# Editing a minibinder against a Salinibacter VapC toxin

The target was a VapC family toxin from a type II toxin-antitoxin system of Salinibacter ruber, and the binder was an 89-residue miniprotein.

Target sequence: MAPPRRGGRAHSDYAKGTGRGSDQGSQGGREGGLTPVFSEQSERRVRALNPPVISRLTDVELHSALAKKVRRDELTEEDAQRVQELFRDHCDRGLYHTVSIQDTDFLQARRWMAQRSTALRTLDALHLATANRHELRILTADRVMNRAGRHLDLPVERLREE

Starting binder: MKRVLFSADLLLYLLLRIVEFFRKAYKKYKEMAKNSDDPEEPEKYYKKKLEIADEFLENILEAMEENPEALSFEKVEKYFKKFDKQLDE

The two are predicted to dock like this:
Amino acid sequence: MAPPRRGGRAHSDYAKGTGRGSDQGSQGGREGGLTPVFSEQSERRVRALNPPVISRLTDVELHSALAKKVRRDELTEEDAQRVQELFRDHCDRGLYHTVSIQDTDFLQARRWMAQRSTALRTLDALHLATANRHELRILTADRVMNRAGRHLDLPVERLREE
Amino acid sequence: MKRVLFSADLLLYLLLRIVEFFRKAYKKYKEMAKNSDDPEEPEKYYKKKLEIADEFLENILEAMEENPEALSFEKVEKYFKKFDKQLDE
């Protein structure tokens, strides 16, 4: 019998081993007063603004990044759940404008990757292609995406560290 | 003004900063609950922190709409620091 993969039941086993440290898991999340939510007044003010755009990939990427940080002990499961709940609350309130990835975005991303002139990863290239199709500006904290934007003459802005 | 797409790394950065702010607030809330005779005082403090987080996000979105090129980590941290100080009064 092959040993089970760690991912098959590993998360629940970890939670069992740290039961006292995961009061969040037994208490049900938002009822503990830890999860931020927008007030009704703030929600109306934010909706009057031009909302930031995310893609269908952004949701998946966010959850993947959270899982990675938890596995590396860079983030507790409790805080990962708080981030997840905050993002879900924002989406439920319509604070983001969500766009889909289309076949033409895959073709455009492939063309850029075939140039072999950037360090873009596949998902970054899809983000850029989707934004380009919608004539969006892109705001990122990532140097690779910013440098690629300059090389490809795309409107990518990087959050400055200064 | 054209809309701006947030990359996943930017979104994660902003959400984590907000969560960190609330973790600090919750720690102080628990400390106040141990030391205060009035159970409403810690709840009032925590609700005020929630309002500040809402205001922080509104300011970021408003700055994005006006001039996204001028937004920086320094400006984001300045907004956070400013609102955190208001609560500690």

The site combined exposed strand edges with a neighboring helical surface. In the starting model, the binder's short strand paired with the backbone of target Val53, Arg137 and Leu139, while its first helix lay against target Leu62, Leu66, Val83, Leu86 and Phe87. All structures and binding effects here came from prediction, so they are plausible estimates and not measurements.

## Round 1: Leu57Ser

Leu57Ser made the modelled interaction stronger and was kept. In the binder's second helix, Leu57 had rested against target Phe38, whereas serine only grazed target His90. The binder settled differently, giving up contacts with target Leu34, Pro36 and Ser39. In exchange, its Asp54 and Glu58 formed salt bridges with target Arg93, and its Leu61 reached target Tyr96. The small polar side chain may have helped mainly by allowing this new seating.

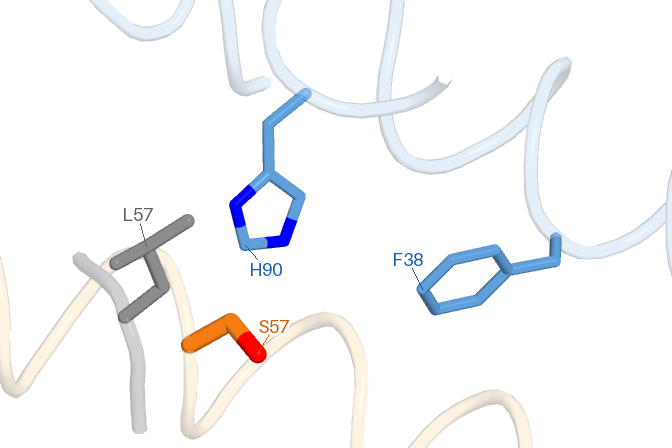
Leu57Ser with target Phe38 and His90, showing the old side chain in gray, the new one in orange and target residues in blue. These views use one predicted model apiece and draw its polar contacts as dashes; the discussion ignores those that don't recur across predictions.

## Round 2: Glu65Asn

The calculation favored Glu65Asn, which was also carried forward. Further along the second helix, Glu65 had hydrogen-bonded to target Asn50 and touched both it and Pro52. Asparagine retained the Pro52 contact and bonded to the backbone of Asn50. A short, neutral amide can donate a hydrogen bond as well as accept one, which plausibly suited this target loop.

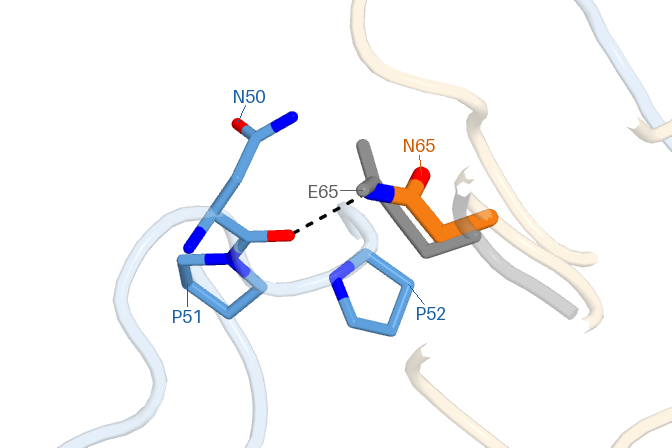
Glu65Asn beside target Asn50, Pro51 and Pro52.

## Round 3: Asp54Glu

Asp54Glu left predicted binding about level with the best design so far and was not kept. Asp54, in the second helix, had a salt bridge to target Arg93 but sat near the like-charged target Asp89. With glutamate the binder moved, and both interactions disappeared, leaving simple contact with Arg93. Losing an attraction and a repulsion together may have evened out.

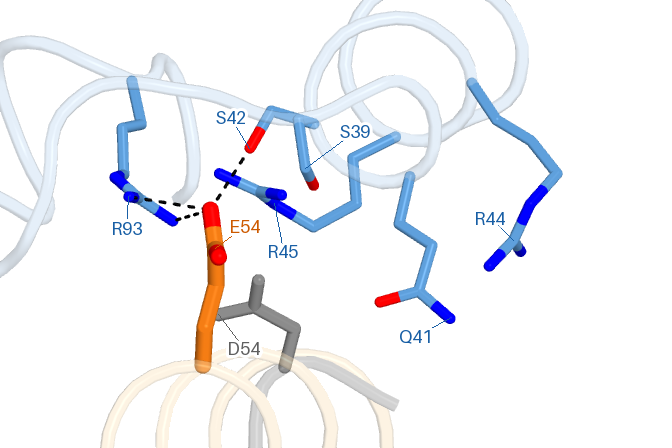
Asp54Glu with target residues including Ser42, Arg45 and Arg93.

## Round 4: Tyr46Phe, Glu55Trp and Asn65Leu

Together, Tyr46Phe, Glu55Trp and Asn65Leu gave a poorer predicted binder and were discarded. Binder positions 46 and 55, both in the second helix, had no lasting contact with the target before or after. Leu65 touched target Pro51 and Pro52, but its hydrocarbon side chain could not replace the hydrogen bond to the Asn50 backbone.

The binder also shifted: its Arg3 switched hydrogen-bond partners from target Asn50 to His97, and its Met64 left target Leu139. The missing bond at position 65 was a reasonable suspect, although no edit was tested separately.

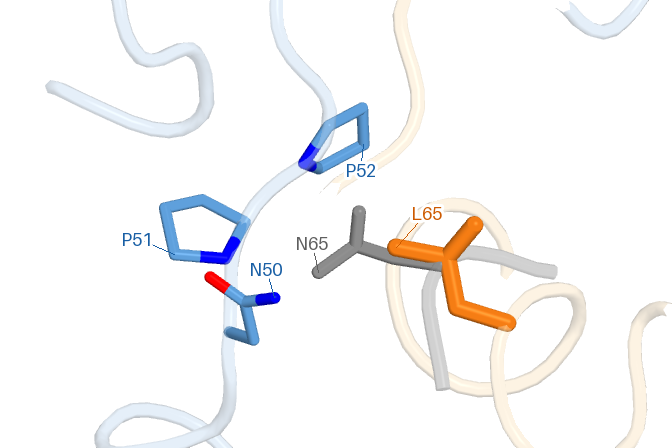
Asn65Leu near target Asn50, Pro51 and Pro52, with the old binder laid onto the new pose.

## Round 5: Glu69His

With Glu69His, the modelled interaction was essentially unchanged, so glutamate stayed. This binder loop residue had formed a salt bridge with target Arg137 while lying close to the negative target Glu157. Histidine hydrogen-bonded to both. Beside a mixed pair of charges, a largely neutral polar ring was apparently as acceptable as an acid.

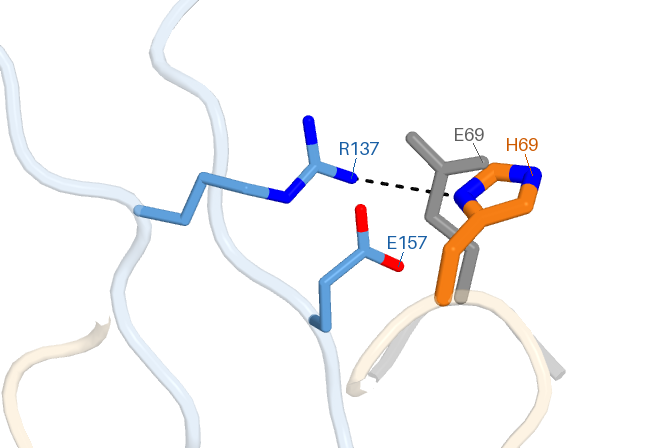
Glu69His with target Arg137 and Glu157.

## Round 6: Glu43Asn

Glu43Asn made no appreciable difference to the calculation and was dropped. Neither side chain at this second-helix position engaged the target consistently, so removing the charge had little to act on directly.

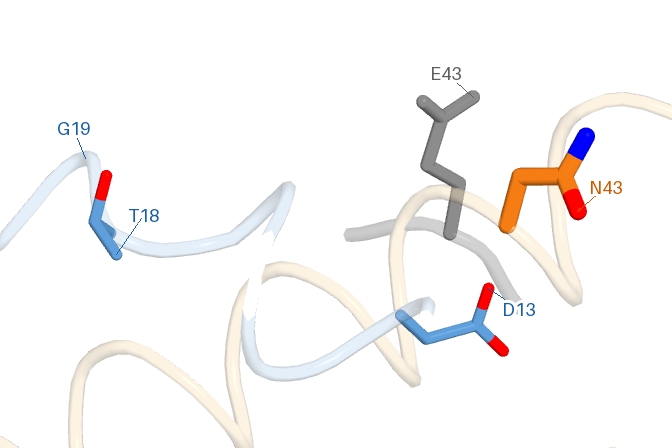
Glu43Asn with target Asp13, Thr18 and Gly19.

## Round 7: Phe73Arg

The Phe73Arg variant was neither a better nor a poorer predicted binder, and it was set aside. In the binder's third helix, Phe73 had touched target Leu159 and Glu161 and made a backbone hydrogen bond with Arg160. Arginine retained only contact with Arg160, bringing two positive charges together. The contacts did not explain why this cost so little.

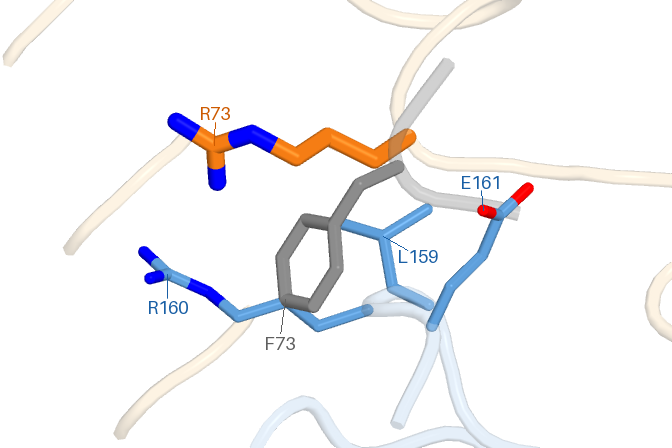
Phe73Arg beside target Leu159, Arg160 and Glu161.

## Round 8: Tyr26Phe and Leu50Ile

Pairing Tyr26Phe with Leu50Ile strengthened the modelled interaction, and both edits joined the best design so far. Binder position 26, in the first helix, lost a hydroxyl and had no persistent target contact in either form. In the second helix, Leu50 had touched target Val37, but isoleucine found no regular partner. These contacts did not account for the gain. An effect on the binder's own packing was possible, and neither edit could be credited alone.

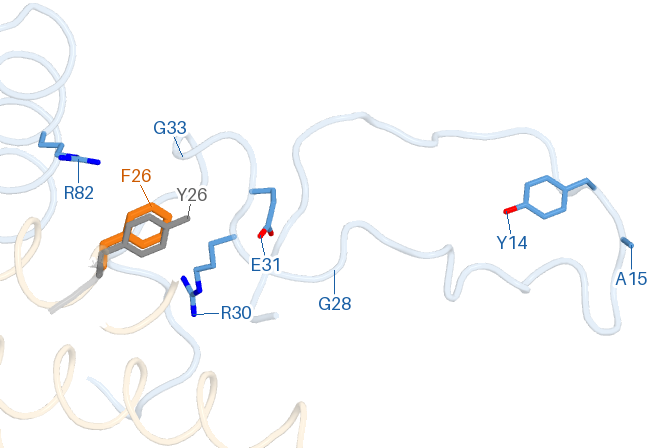
Tyr26Phe with target residues including Tyr14, Arg30, Glu31 and Arg82.

## Round 9: Phe6Leu

Predicted binding held steady with Phe6Leu, which was not adopted. In the binder's strand, leucine reproduced phenylalanine's contacts with target Pro52 and Leu139, along with the backbone hydrogen bond to Val53. Elsewhere, binder Leu5 picked up target Ile138, and binder Asp54 lost a backbone hydrogen bond to target Arg93. Position 6 seemed to manage with a hydrophobic side chain whether or not it was aromatic.

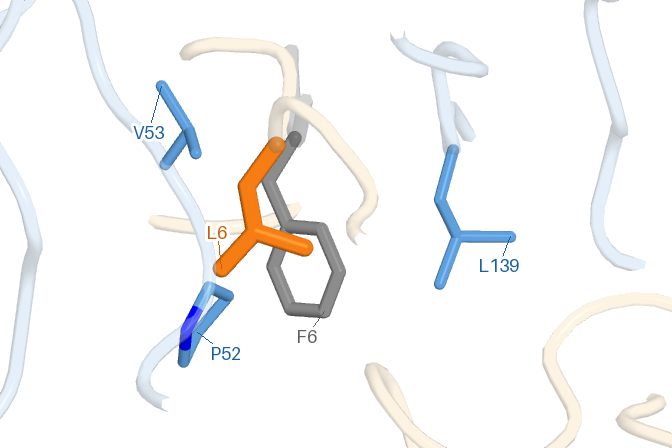
Phe6Leu with target Pro52, Val53 and Leu139.

## Round 10: Leu16Ile

The calculation was indifferent to Leu16Ile, so leucine remained. From the first helix, Leu16 had reached target Lys69, Leu75 and Val83. Isoleucine, which branches closer to the backbone, reached only Lys69, and binder Asp54 again lost its backbone bond to target Arg93. A new contact between binder Leu12 and target Ala65 may have partly compensated.

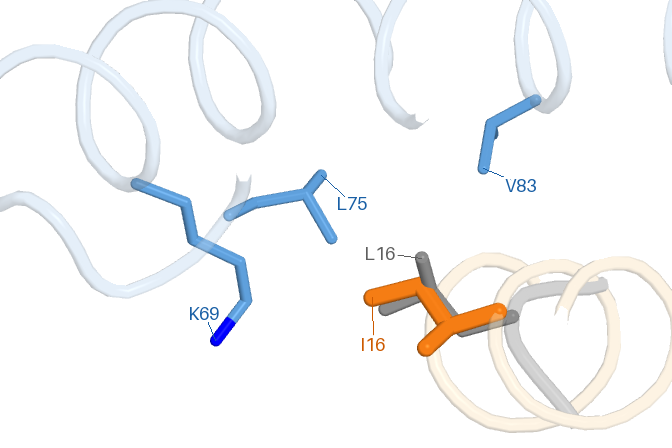
Leu16Ile with target Lys69, Leu75 and Val83.

## Round 11: Lys2Arg, Leu10Val and Asn59Asp

Lys2Arg, Leu10Val and Asn59Asp together produced a better predicted binder, and all three were retained. Just ahead of the binder's strand, Arg2 preserved lysine's contact with target Glu135 and added Arg137. In the first helix, Val10 still touched target Leu139 and now also met Thr140. Position 59, in the second helix, made no sustained target contact either way.

Binder Leu5 traded target Ala131 for Ile138, binder Ser7 gained a hydrogen bond to the target Leu139 backbone, and binder Phe73 reached target Ala141. Binder Leu11 and Pro68 lost touch with target Phe87 and Leu139, respectively. A snugger fit along the target's strand was a plausible explanation, but the individual contributions stayed unresolved.

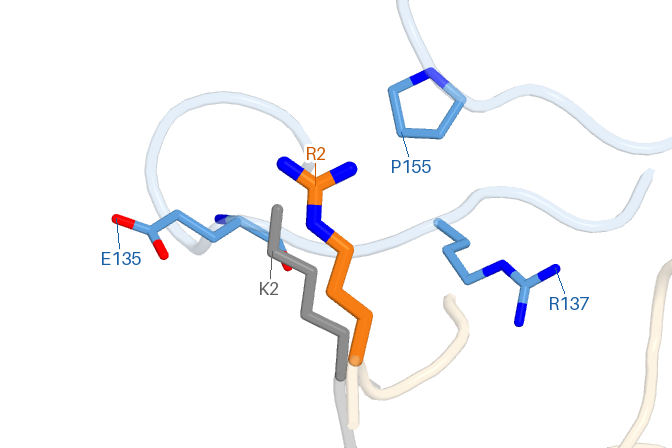
Lys2Arg with target Glu135, Arg137 and Pro155.

## Round 12: Ser7Met and Ser57Asn

The modelled interaction got weaker with Ser7Met and Ser57Asn, and the pair was rejected. Binder Ser7, just after the strand, had hydrogen-bonded to target Thr140 and the Leu139 backbone. Methionine kept only the backbone-to-backbone bond, while reaching target His127, Ile138 and Met145.

Binder Ser57 had by now formed a hydrogen bond with target His90, but asparagine merely brushed His90 and Leu95. The binder moved, and its Asp54 lost the backbone bond to target Arg93. Both edits removed polar contacts, so this round alone could not separate their effects.

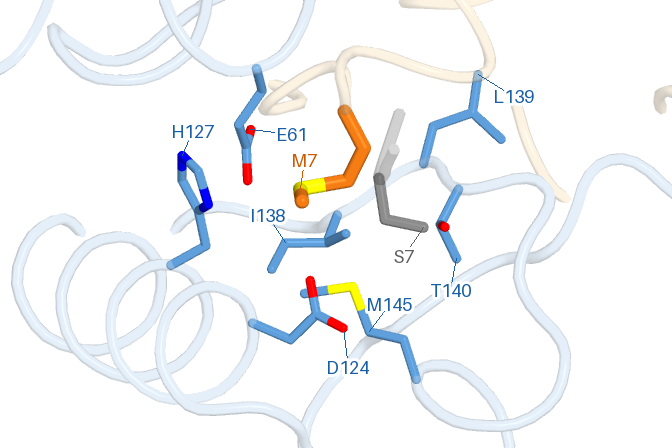
Ser7Met with target residues including His127, Ile138, Leu139, Thr140 and Met145.

## Round 13: Ser7Met

On its own, Ser7Met left predicted binding about where it was and was not kept. Methionine again exchanged serine's side-chain hydrogen bonds for contact with target His127, Ile138 and Met145, perhaps an even trade. As the binder adjusted, its Leu71 met target Leu139 and its Phe73 left target Ala141. This pointed to Ser57Asn, alone or in combination with Met7, as the source of the previous round's decline.

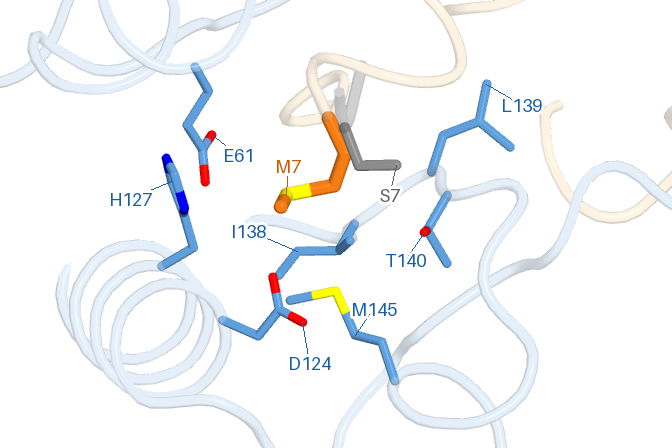
Ser7Met alone, with target residues including His127, Ile138, Thr140 and Met145.

## Round 14: Lys44Arg, Ser57Asn and Met64Leu

The combination of Lys44Arg, Ser57Asn and Met64Leu, all in the second helix, was disfavored by the calculation and discarded. Binder position 44 had no stable target partner in either form, and Leu64 sat more firmly against target Leu139 than methionine had. Asn57 again failed to keep the hydrogen bond to target His90. The binder was displaced, and its Asp54 lost both packing and its backbone bond with target Arg93. The repeated pattern suggested that asparagine fitted poorly here, though it was never tried alone.

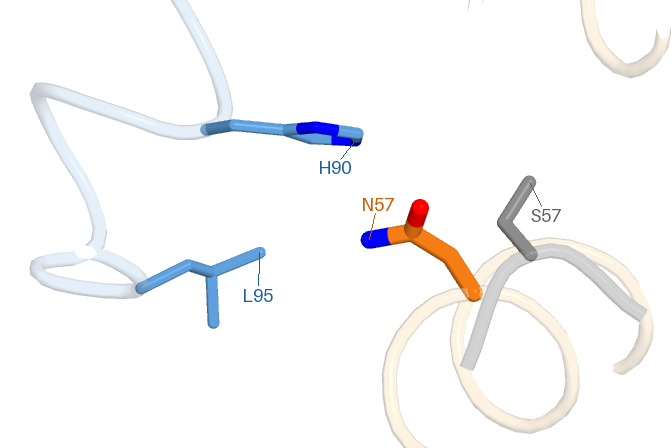
Ser57Asn with target His90 and Leu95.

## Round 15: Lys44Arg and Glu51Asp

Lys44Arg with Glu51Asp gave a comparable predicted binder and was not carried forward. Both second-helix edits conserved charge, and neither position held a target contact before or after. The binder repositioned and its Phe22 met target Tyr14, with no evident benefit. The result made Lys44Arg a less likely cause of the decline in round 14.

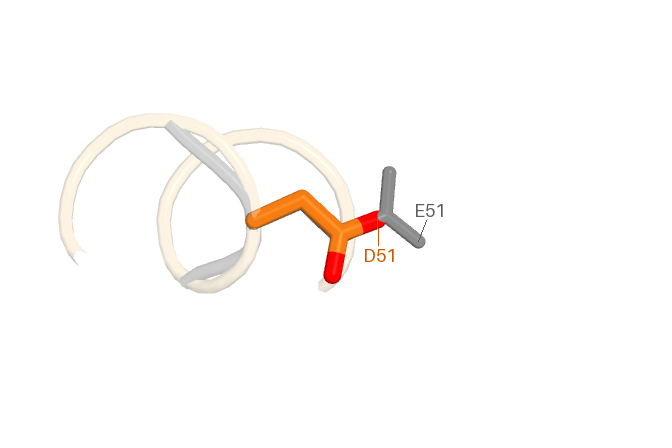
Glu51Asp, with the old binder laid onto the new pose and no target residue close enough to be drawn.

## The final design

The best design overall came from round 11 and carried Lys2Arg, Leu10Val, Tyr26Phe, Leu50Ile, Leu57Ser, Asn59Asp and Glu65Asn. It was a far better predicted binder than the starting design, with a confidently modelled interface.

Final binder: MRRVLFSADVLLYLLLRIVEFFRKAFKKYKEMAKNSDDPEEPEKYYKKKIEIADEFSEDILEAMNENPEALSFEKVEKYFKKFDKQLDE

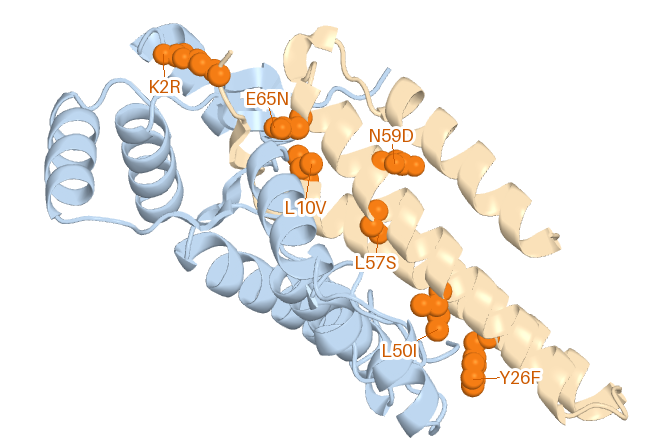
The whole final complex, with the target in pale blue, the binder in pale orange and side chains that differ from the start as orange spheres.

## What the predictions favored at this site

The favored designs all paired binder residues 3 to 7 with the backbone of target Val53, Arg137 and Leu139. Hydrophobic side chains at binder positions 12, 15, 16, 18 and 19 covered the helical patch around target Leu62, Val83 and Leu86, while binder Asp9 hydrogen-bonded around target Thr140 to Asp142. Most of this framework was never varied, so its importance was inferred from contacts.

In the binder's second helix, the calculation preferred a small serine at 57, facing target His90, and asparagine at 65, bonding to the target Asn50 backbone. Acids at 54 and 58 met target Arg93, and Leu61 lay against target Pro52, Leu95 and Tyr96. Arg2, Val10, Phe26, Ile50 and Asp59 were favored only as parts of groups, and the substitutions tried at binder positions 6, 7, 16, 54, 69 and 73 were tolerated without gain.

The predictions argued for avoiding the larger leucine or asparagine at binder position 57 and, more tentatively, a side chain at 65 that cannot hydrogen-bond.